The target is a YHS domain-containing protein from Kordiimonadaceae.

Target sequence: MLNSISSTLFKSIATMVAALMLASASYGGDTMVRTTNVSDHKLALKGYDAVAYFNQGAPVAGKSRFRHIHKGVEYRFSTAENRDRFAAKPAKYEPQYGGFCAFGASVGLKLEVDPEAFEIVEGKLYLNNSPEVHAMWLKDPSGRIKAADRKWKNIRTMAAASLSPTPYDE

Starting nanobody, numbered sequentially along the chain: EVQLVESGGGLVQTGDSLRLSCAASGSDISKYTAAWFRQAPGKQRELVARVYPSGSAEYADFAKVRFTISRDTAKQTVYLQMSSLRPEDTAVYYCAVREGYPWYWGQGTQVTVSS

Backbone model:
């Protein structure tokens, strides 16, 4: 009885993760290797201000006039001050896992993100695919981060279309 | 649902100390990140300090020496100890707790530092 209830909950979580992956895979997924999640013009974070998550505590859209190119990737900021803070210490403000979904990375995938679905943990920025995925991630942030940190080493240089999910707690 | 009530603000003079308190109810906040932000008139809200569940803390540059964030999990209260206050510290101070999505914010407490 208890094993049945636990198995049902686990299958429901796996089904939700699988549904997210199937939506991505139904269009073949991204076949190009991207170490950073960027738009067609090499724009990070869909133009959201990476510093604002830390210093303003909120997602804030950046402006094209306040931008900084870091390793070929454009980052935009809501103010010149935020741009200058990023330029001085890019590694402090860059989102983890190249700006791909933190939940996705924990299961070995590269998924798109909602810039509104964020979390700061121990001085690091994590983004998730949606508020719903973010809520799932928050049920075990430390376990998700541990798995994603480990798996990111391998998937960083792989195309999203080539990836298959693996459990985060193995 | 978490509710946050800030207190301890007021009018003080340059050089004074002040402790802000943020009483939390509706959830155990020890598992989540807590922070203080401030907003001066005509300015964007800015981080003052944040404390993680681990106990690690981060501070804005202006706060690193003069302010200390802490929490008392038994009282479900987050504190901001401010010392050596300056007129530029005049702002509404907001407590925030991140229990995932969304952030919970207090109503704010006014701190005014006269010269």
């Amino acid at each position: 009885m208890l094993n049945s209830i636990s198995s049902t909950l686990f299958k429901s979580i796996a089904t939700m993760v699988a549904a997210l992956m199937l939506a991505s895979a139904s269009y073949g997924g991204d076949t190009m290797v991207r170490t950073t999640n960027v738009s067609d013009h090499k724009l990070a974070l869909k133009g959201y201000d990476a510093v604002a998550y830390f210093n303003q505590g909120a997602p804030v859209a950046g402006k094209s006039r306040f931008r900084h190119i870091h390793k070929g990737v454009e980052y935009r900021f809501s103010t010149a001050e935020n741009r200058d803070r990023f330029a001085a210490k890019p590694a402090k403000y860059e989102p983890q896992y190249g700006g791909f979904c933190a939940f996705g990375a924990s299961v070995g995938l590269k998924l798109e993100v909602d810039p509104e679905a964020f979390e700061i943990v121990e001085g690091k920025l994590y983004l998730n695919n949606s508020p719903e995925v973010h809520a799932m991630w928050l049920k075990d942030p430390s376990g998700r981060i541990k798995a994603a940190d480990r798996k990111w080493k391998n998937i960083r240089t792989m195309a999203a279309a080539s990836l298959s999910p693996t459990p985060y707690d193995e | 649902e978490v509710q946050l009530v800030e207190s301890g603000g007021g009018l003080v003079q340059t050089g004074d100390s002040l402790r802000l308190s943020c009483a939390a109810s509706g959830s155990d906040i020890s598992k989540y990140t807590a922070a203080w932000f401030r907003q001066a008139p005509g300015k964007q809200r800015e981080l003052v300090a944040r404390v993680y569940p681990s106990g690690s803390a981060e501070y804005a540059d202006f706060a690193k020496v003069r302010f200390t964030i802490s929490r008392d999990t038994a009282k479900q209260t987050v504190y901001l100890q401010m010392s050596s206050l300056r007129p530029e510290d005049t702002a509404v101070y907001y407590c925030a707790v991140r229990e995932g999505y969304p952030w919970y914010w207090g109503q704010g407490t006014q701190v005014t530092v006269s010269s």

All structures and effects on binding described here come from computation, not experiment.

The first variant makes two substitutions in the binder, Tyr32Val in CDR1 and Trp103Asn in CDR3. Tyr32 has no lasting contact with the target, and Trp103 only grazes target Gly57 and Phe118. With this pair, the binder likely ranks far above the starting design, and it becomes the baseline. Val32 also stays clear of the target, but Asn103 hydrogen-bonds to the Gly57 backbone. In the binder's framework, Phe37 now also meets target Asn55, and Gln44 gains hydrogen bonds to target Thr79 and Glu81. Losing the bulky indole may let the framework settle closer, though neither substitution is tested alone.

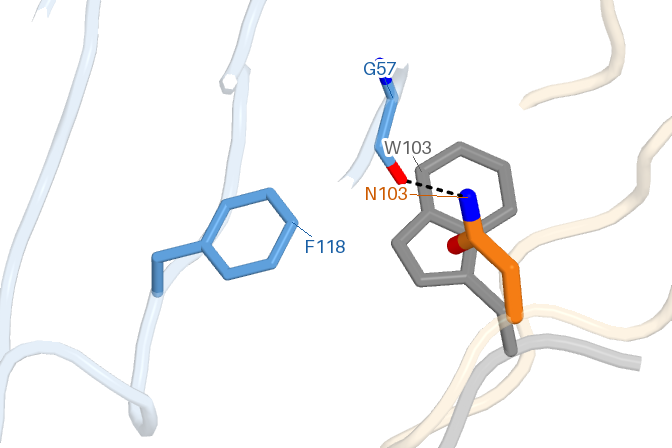
Trp103Asn beside target Gly57 and Phe118, with the old side chain gray, the new one orange and target residues blue. Throughout, dashed lines are the polar contacts of just the one model drawn; the text goes by what most predictions agree on, which may be fewer bonds.

Next come Tyr52Lys in CDR2 and Tyr101Asp in CDR3. Tyr52 lies against target Ile120, Val121 and Glu122 and hydrogen-bonds to the Gly123 backbone, while Tyr101 touches and hydrogen-bonds to target Glu116. Introduced into this binder, the pair is a large setback for predicted binding, and the baseline stays. The model cannot place the variant reliably. Plausibly, lysine is a poor replacement for a flat ring at 52, and aspartate is unwelcome near the acidic Glu116.

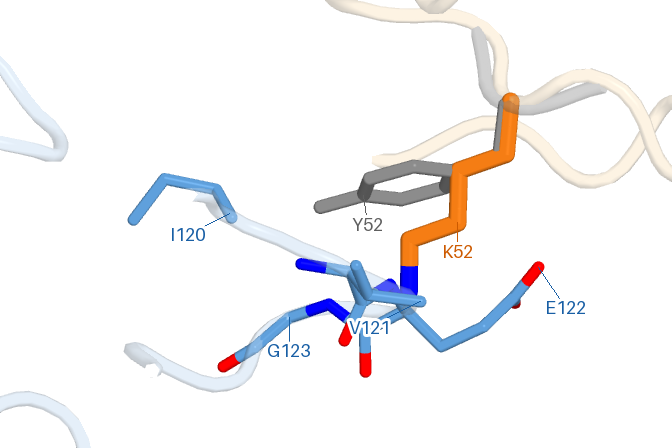
Tyr52Lys laid onto the baseline pose, with target Ile120, Val121, Glu122 and Gly123.

Tyr52Ser is then combined with Arg98Phe in CDR3. Tyr52 covers the target's Ile120 to Gly123 stretch. Arg98 rests against target Phe118 and Glu119, hydrogen-bonding to the backbone of the former and forming a salt bridge with the latter. If these substitutions are introduced, the predicted verdict for binding is severe impairment, so neither is kept. Ser52 makes only a hydrogen bond to Glu122, and Phe98 touches Gly57 and Phe118 but cannot supply arginine's polar bonds. Binder Gln44 and Asn103 also lose their bonds to Glu81 and Gly57. Two anchors have probably been weakened at once.

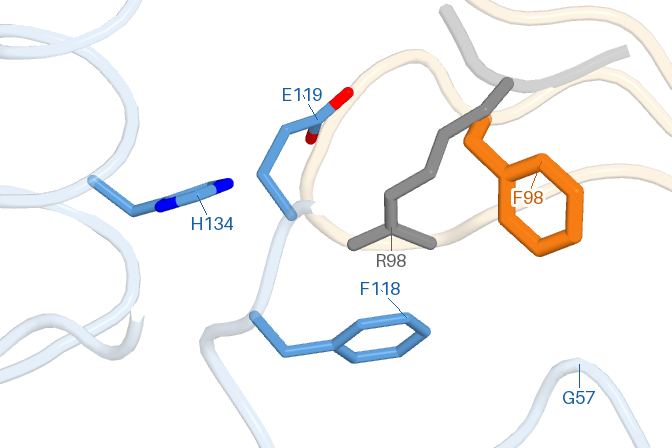
Arg98Phe with target Gly57, Phe118, Glu119 and His134.

The next variant carries Ser56Gly in CDR2 and Gly100Ala in CDR3. Ser56 hydrogen-bonds to target Glu122, and Gly100 brushes target Glu119 and Leu138. Per the model, binding moves downward relative to the baseline, which is retained. Neither new residue holds a contact with the target. Losing the serine hydroxyl is a likely cost, and alanine may also restrict the loop. Binder Glu46 is no longer close to the like-charged target Glu81, but any relief is evidently too small to compensate.

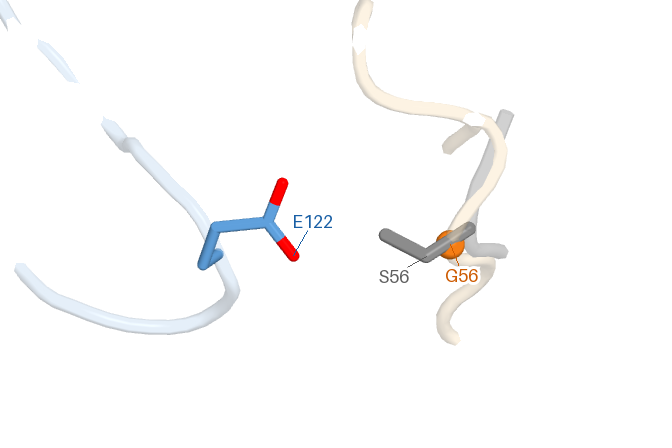
Ser56Gly beside target Glu122.

Tyr101Ser and Asn103Trp both alter CDR3, where Tyr101 contacts target Glu116 and Asn103 bonds to the backbone of target Gly57. Against the target, this form is predicted to perform far worse than the baseline and is dropped. Ser101 only skims target His134. Trp103 still bonds to Gly57, yet the framework contacts gained in the first variant, with Asn55, Thr79 and Glu81, all disappear. This suggests that bulk at 103 matters more than that one bond, although Ser101 may share the blame.

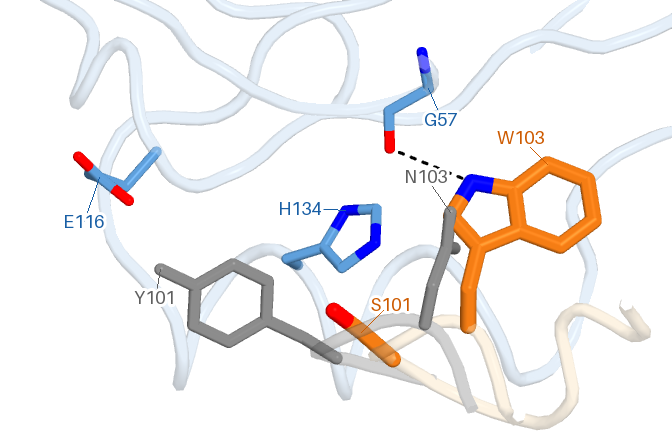
Tyr101Ser and Asn103Trp with target Gly57, Glu116 and His134.

Glu58Asp in CDR2 comes with Tyr101Gly. Glu58 lightly touches target Lys92 and Gly123, and Tyr101 has its contact and hydrogen bond with Glu116. In the model, the pair appears to improve binding to the target, and this variant becomes the baseline. Asp58 just reaches Gly123, while Gly101 grazes target Glu119, His134 and Leu138. The contacts do not explain the gain, but they show that the tyrosine's bond to Glu116 is dispensable.

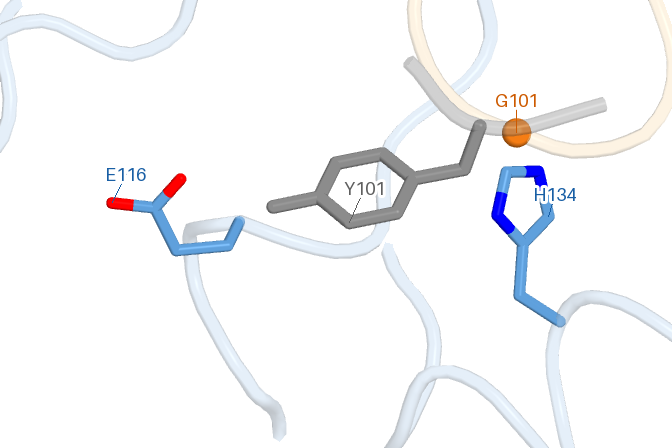
Tyr101Gly with target Glu116 and His134.

Tyr52Arg and Asp58His follow, replacing the ring that lies along target Ile120 to Gly123 and the acid at the edge of Gly123. With these substitutions, the binder likely ranks far below the baseline, which stands. No dependable docked structure emerges. A positive charge might seem suited to the nearby target Glu122, but, as with lysine, it probably cannot make up for the ring's fit. The share due to His58 is unknown.

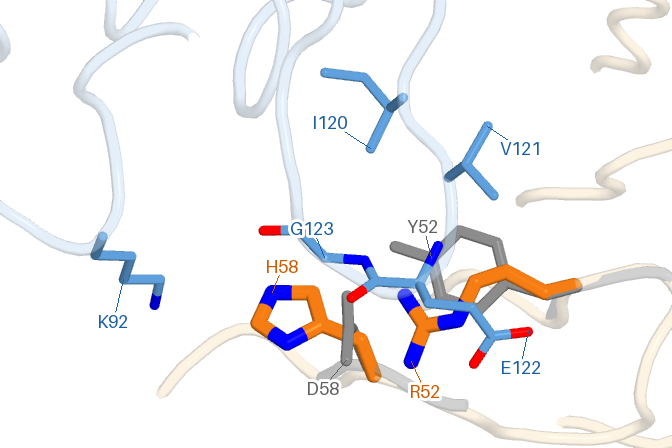
Tyr52Arg and Asp58His laid onto the baseline pose, with target Lys92 and Ile120 to Gly123.

Another variant pairs Ser54Gly in CDR2 with Gly101Tyr. Ser54 hydrogen-bonds to target Glu122, and Gly101 has only faint contact with Glu119, His134 and Leu138. Introduced into this binder, the pair is a setback for computed binding and is not carried forward. Gly54 loses hold of the target, while the restored Tyr101 lies against target Glu116, Ala117 and Pro131. That added surface apparently fails to offset the missing hydroxyl, or is itself unhelpful.

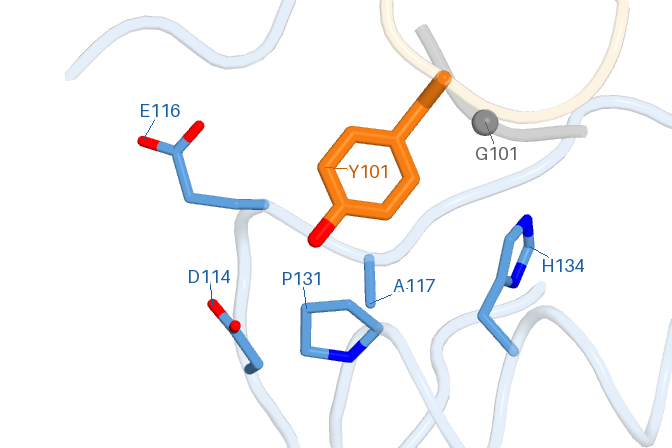
Gly101Tyr with target Asp114, Glu116, Ala117, Pro131 and His134.

Asp58Glu and Gly100Arg lengthen two peripheral binder residues, which graze target Gly123 and Leu138 respectively. If they are introduced, the expected verdict for binding is impairment, and the baseline is unchanged. Glu58 still only brushes Gly123, Arg100 skims target Ala135 and Leu138 without forming a salt bridge, and binder Gln44 gains some contact with Thr79. These contacts offer no clear cause. The loop may prefer glycine at 100, since both replacements tried there occur in weaker predicted binders.

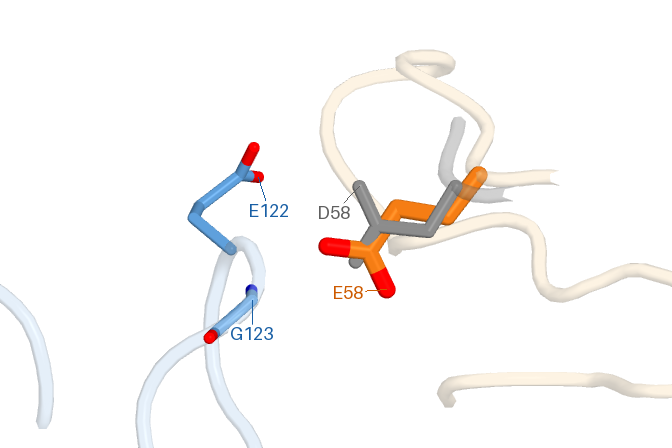
Asp58Glu near target Glu122 and Gly123.

Ser56Phe and Asp58Thr both fall in CDR2, where Ser56 bonds to target Glu122 and Asp58 sits at the margin of Gly123. Per the model, binding moves sharply downward, and the variant is set aside. Its position on the target is left uncertain. Phenylalanine, like glycine before it, has no hydroxyl to offer Glu122, and its bulk may also crowd that loop. The effect of Thr58 cannot be separated out.

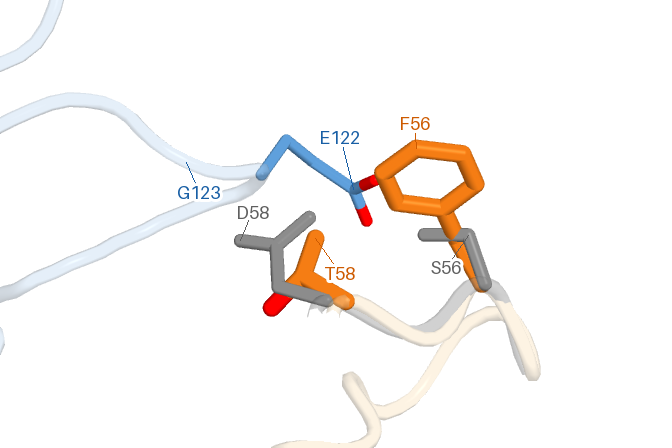
Ser56Phe and Asp58Thr laid onto the baseline pose, with target Glu122 and Gly123.

Arg50Gln in CDR2 is tried with Asp58Gly. Arg50 hydrogen-bonds to the backbone of target Phe54 and leans on Ile120, while Asp58 has only its light touch on Gly123. Against the target, this form is expected to perform much worse than the baseline, which remains in place. The model finds no trustworthy binding arrangement. Glutamine is shorter than arginine and may be unable to span the two target segments, though glycine at 58 could also loosen CDR2.

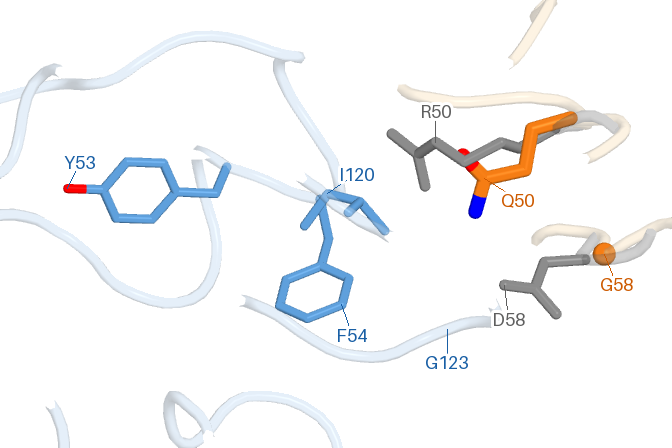
Arg50Gln and Asp58Gly laid onto the baseline pose, with target Tyr53, Phe54, Ile120 and Gly123.

Pro102Arg and Asn103Thr change neighbours in CDR3. Pro102 makes no persistent target contact, and Asn103 has its hydrogen bond to the Gly57 backbone. The pair appears, by prediction, to improve binding, and it is adopted as the baseline. Arg102 does not engage the target either, Thr103 merely grazes Gly57 and Phe118, and binder Arg98 loses some close contact with Glu119 while keeping the salt bridge. Nothing in the contacts accounts for the gain, but it fits the idea that a compact residue at 103 matters more than the bond to Gly57.

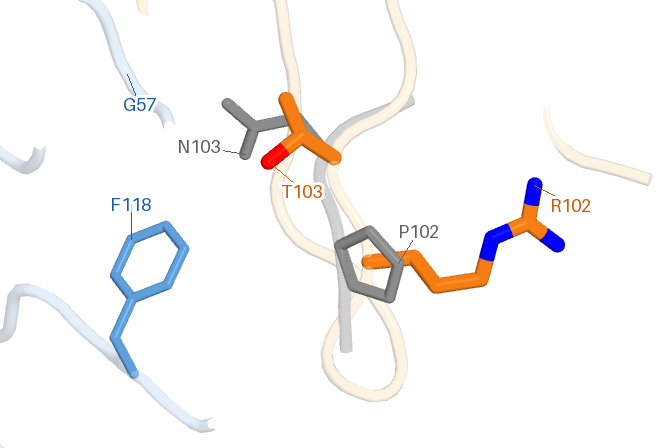
Pro102Arg and Asn103Thr with target Gly57 and Phe118.

Tyr52Arg is now paired with Gly101Tyr. Tyr52 still covers target Ile120 to Gly123, and Gly101 lightly meets Glu119, His134 and Leu138. With these substitutions, the binder likely ranks far below the baseline, and both are discarded. The complex cannot be modelled with confidence. Earlier designs dock well with Tyr101, so the loss of Tyr52 is the more probable cause.

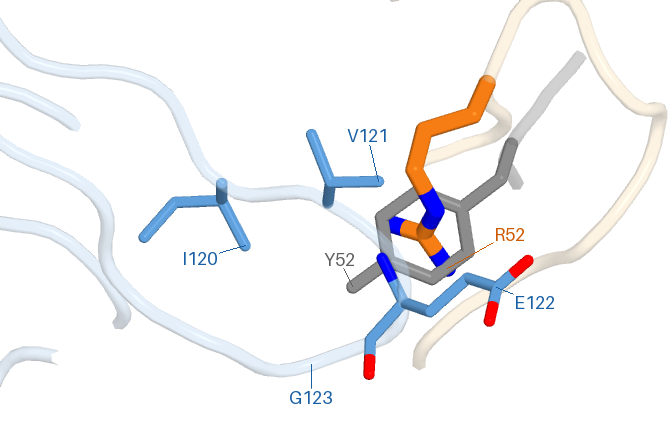
Tyr52Arg with target Ile120, Val121, Glu122 and Gly123.

Arg50Lys and Ser56Gly replace the binder residues that bond to the target's Phe54 backbone and to Glu122. Arg50 also contacts Ile120. Introduced together, they are a major setback for predicted binding, and the baseline holds. Lys50 loses the Phe54 bond and only brushes Ile120, and Gly56 makes no lasting contact. Lysine preserves the charge, so the reach and hydrogen-bonding geometry of arginine's guanidinium group seem to be what count, though the missing serine probably adds to the loss.

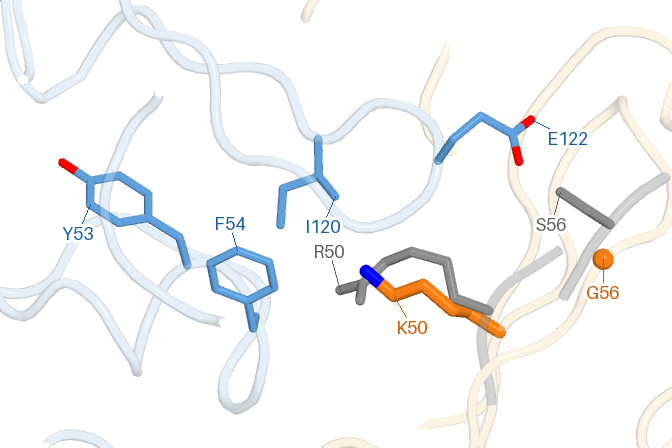
Arg50Lys and Ser56Gly with target Tyr53, Phe54, Ile120 and Glu122.

Thr33Asp in CDR1 is combined with Arg50Trp. Thr33 grazes target Ile120, and Arg50 links that residue to the Phe54 backbone. If the pair is introduced, the modelled verdict for binding is severe impairment, and it is not kept. No reliable placement is found. The rigid indole probably cannot reproduce arginine's bridge, and Asp33 would put a charge beside the hydrophobic Ile120.

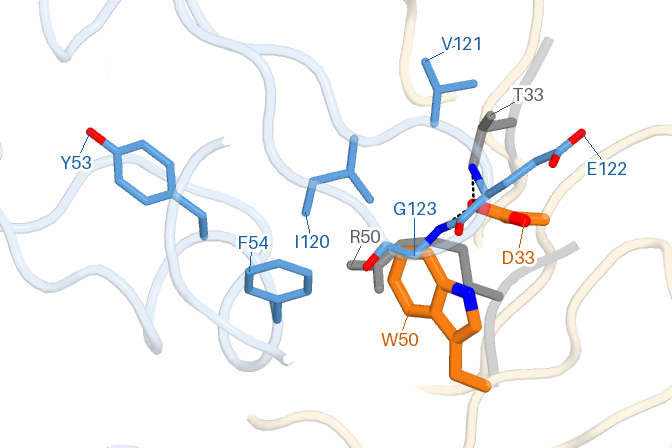
Thr33Asp and Arg50Trp laid onto the baseline pose, with target Tyr53, Phe54 and Ile120 to Gly123.

The best design overall is the Pro102Arg and Asn103Thr variant. Relative to the start it carries Tyr32Val, Glu58Asp, Tyr101Gly, Pro102Arg and Trp103Thr. It is predicted to bind far better, and its interface is modelled with confidence.

Final sequence: EVQLVESGGGLVQTGDSLRLSCAASGSDISKVTAAWFRQAPGKQRELVARVYPSGSADYADFAKVRFTISRDTAKQTVYLQMSSLRPEDTAVYYCAVREGGRTYWGQGTQVTVSS

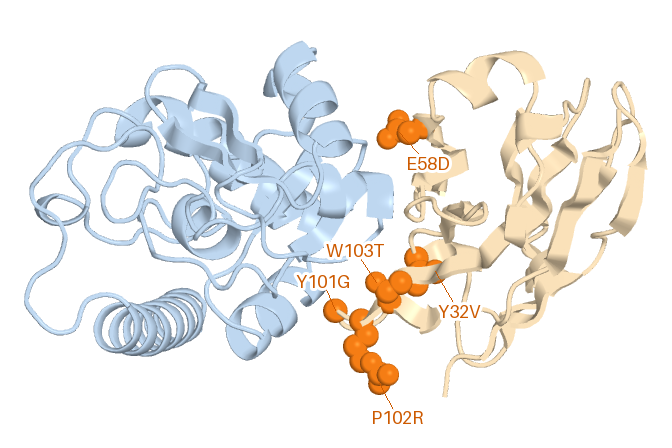
The whole final complex, with the target pale blue, the binder pale orange and side chains that differ from the start as orange spheres.

The predictions favor a binder that holds both the target's Phe118 to Gly123 strand and loop and its Phe54 to Gly57 segment. On the binder, that means a tyrosine at 52 lying along Ile120 to Glu122 and bonding to Gly123, an arginine at 50 bridging Phe54 and Ile120, an arginine at 98 engaging Phe118 and Glu119, and small hydroxyl-bearing side chains at 54 and 56 for Glu122. The framework contributes too: binder Phe37, Arg45 and Leu47 meet target Asn55 to Gly57, and Gln44 hydrogen-bonds to target Thr79, Glu81 and Asn82.

Around this core, the predictions favor a compact polar residue at binder position 103, glycines at 100 and 101, and aspartate at 58, although every substitution was made as part of a pair. They disfavor tryptophan at 103, removing either serine hydroxyl, and replacing Arg50, Tyr52 or Arg98. Adding positive charge at 52 or merely preserving it at 50 does not appear to make up for the original side chain's shape and hydrogen bonds.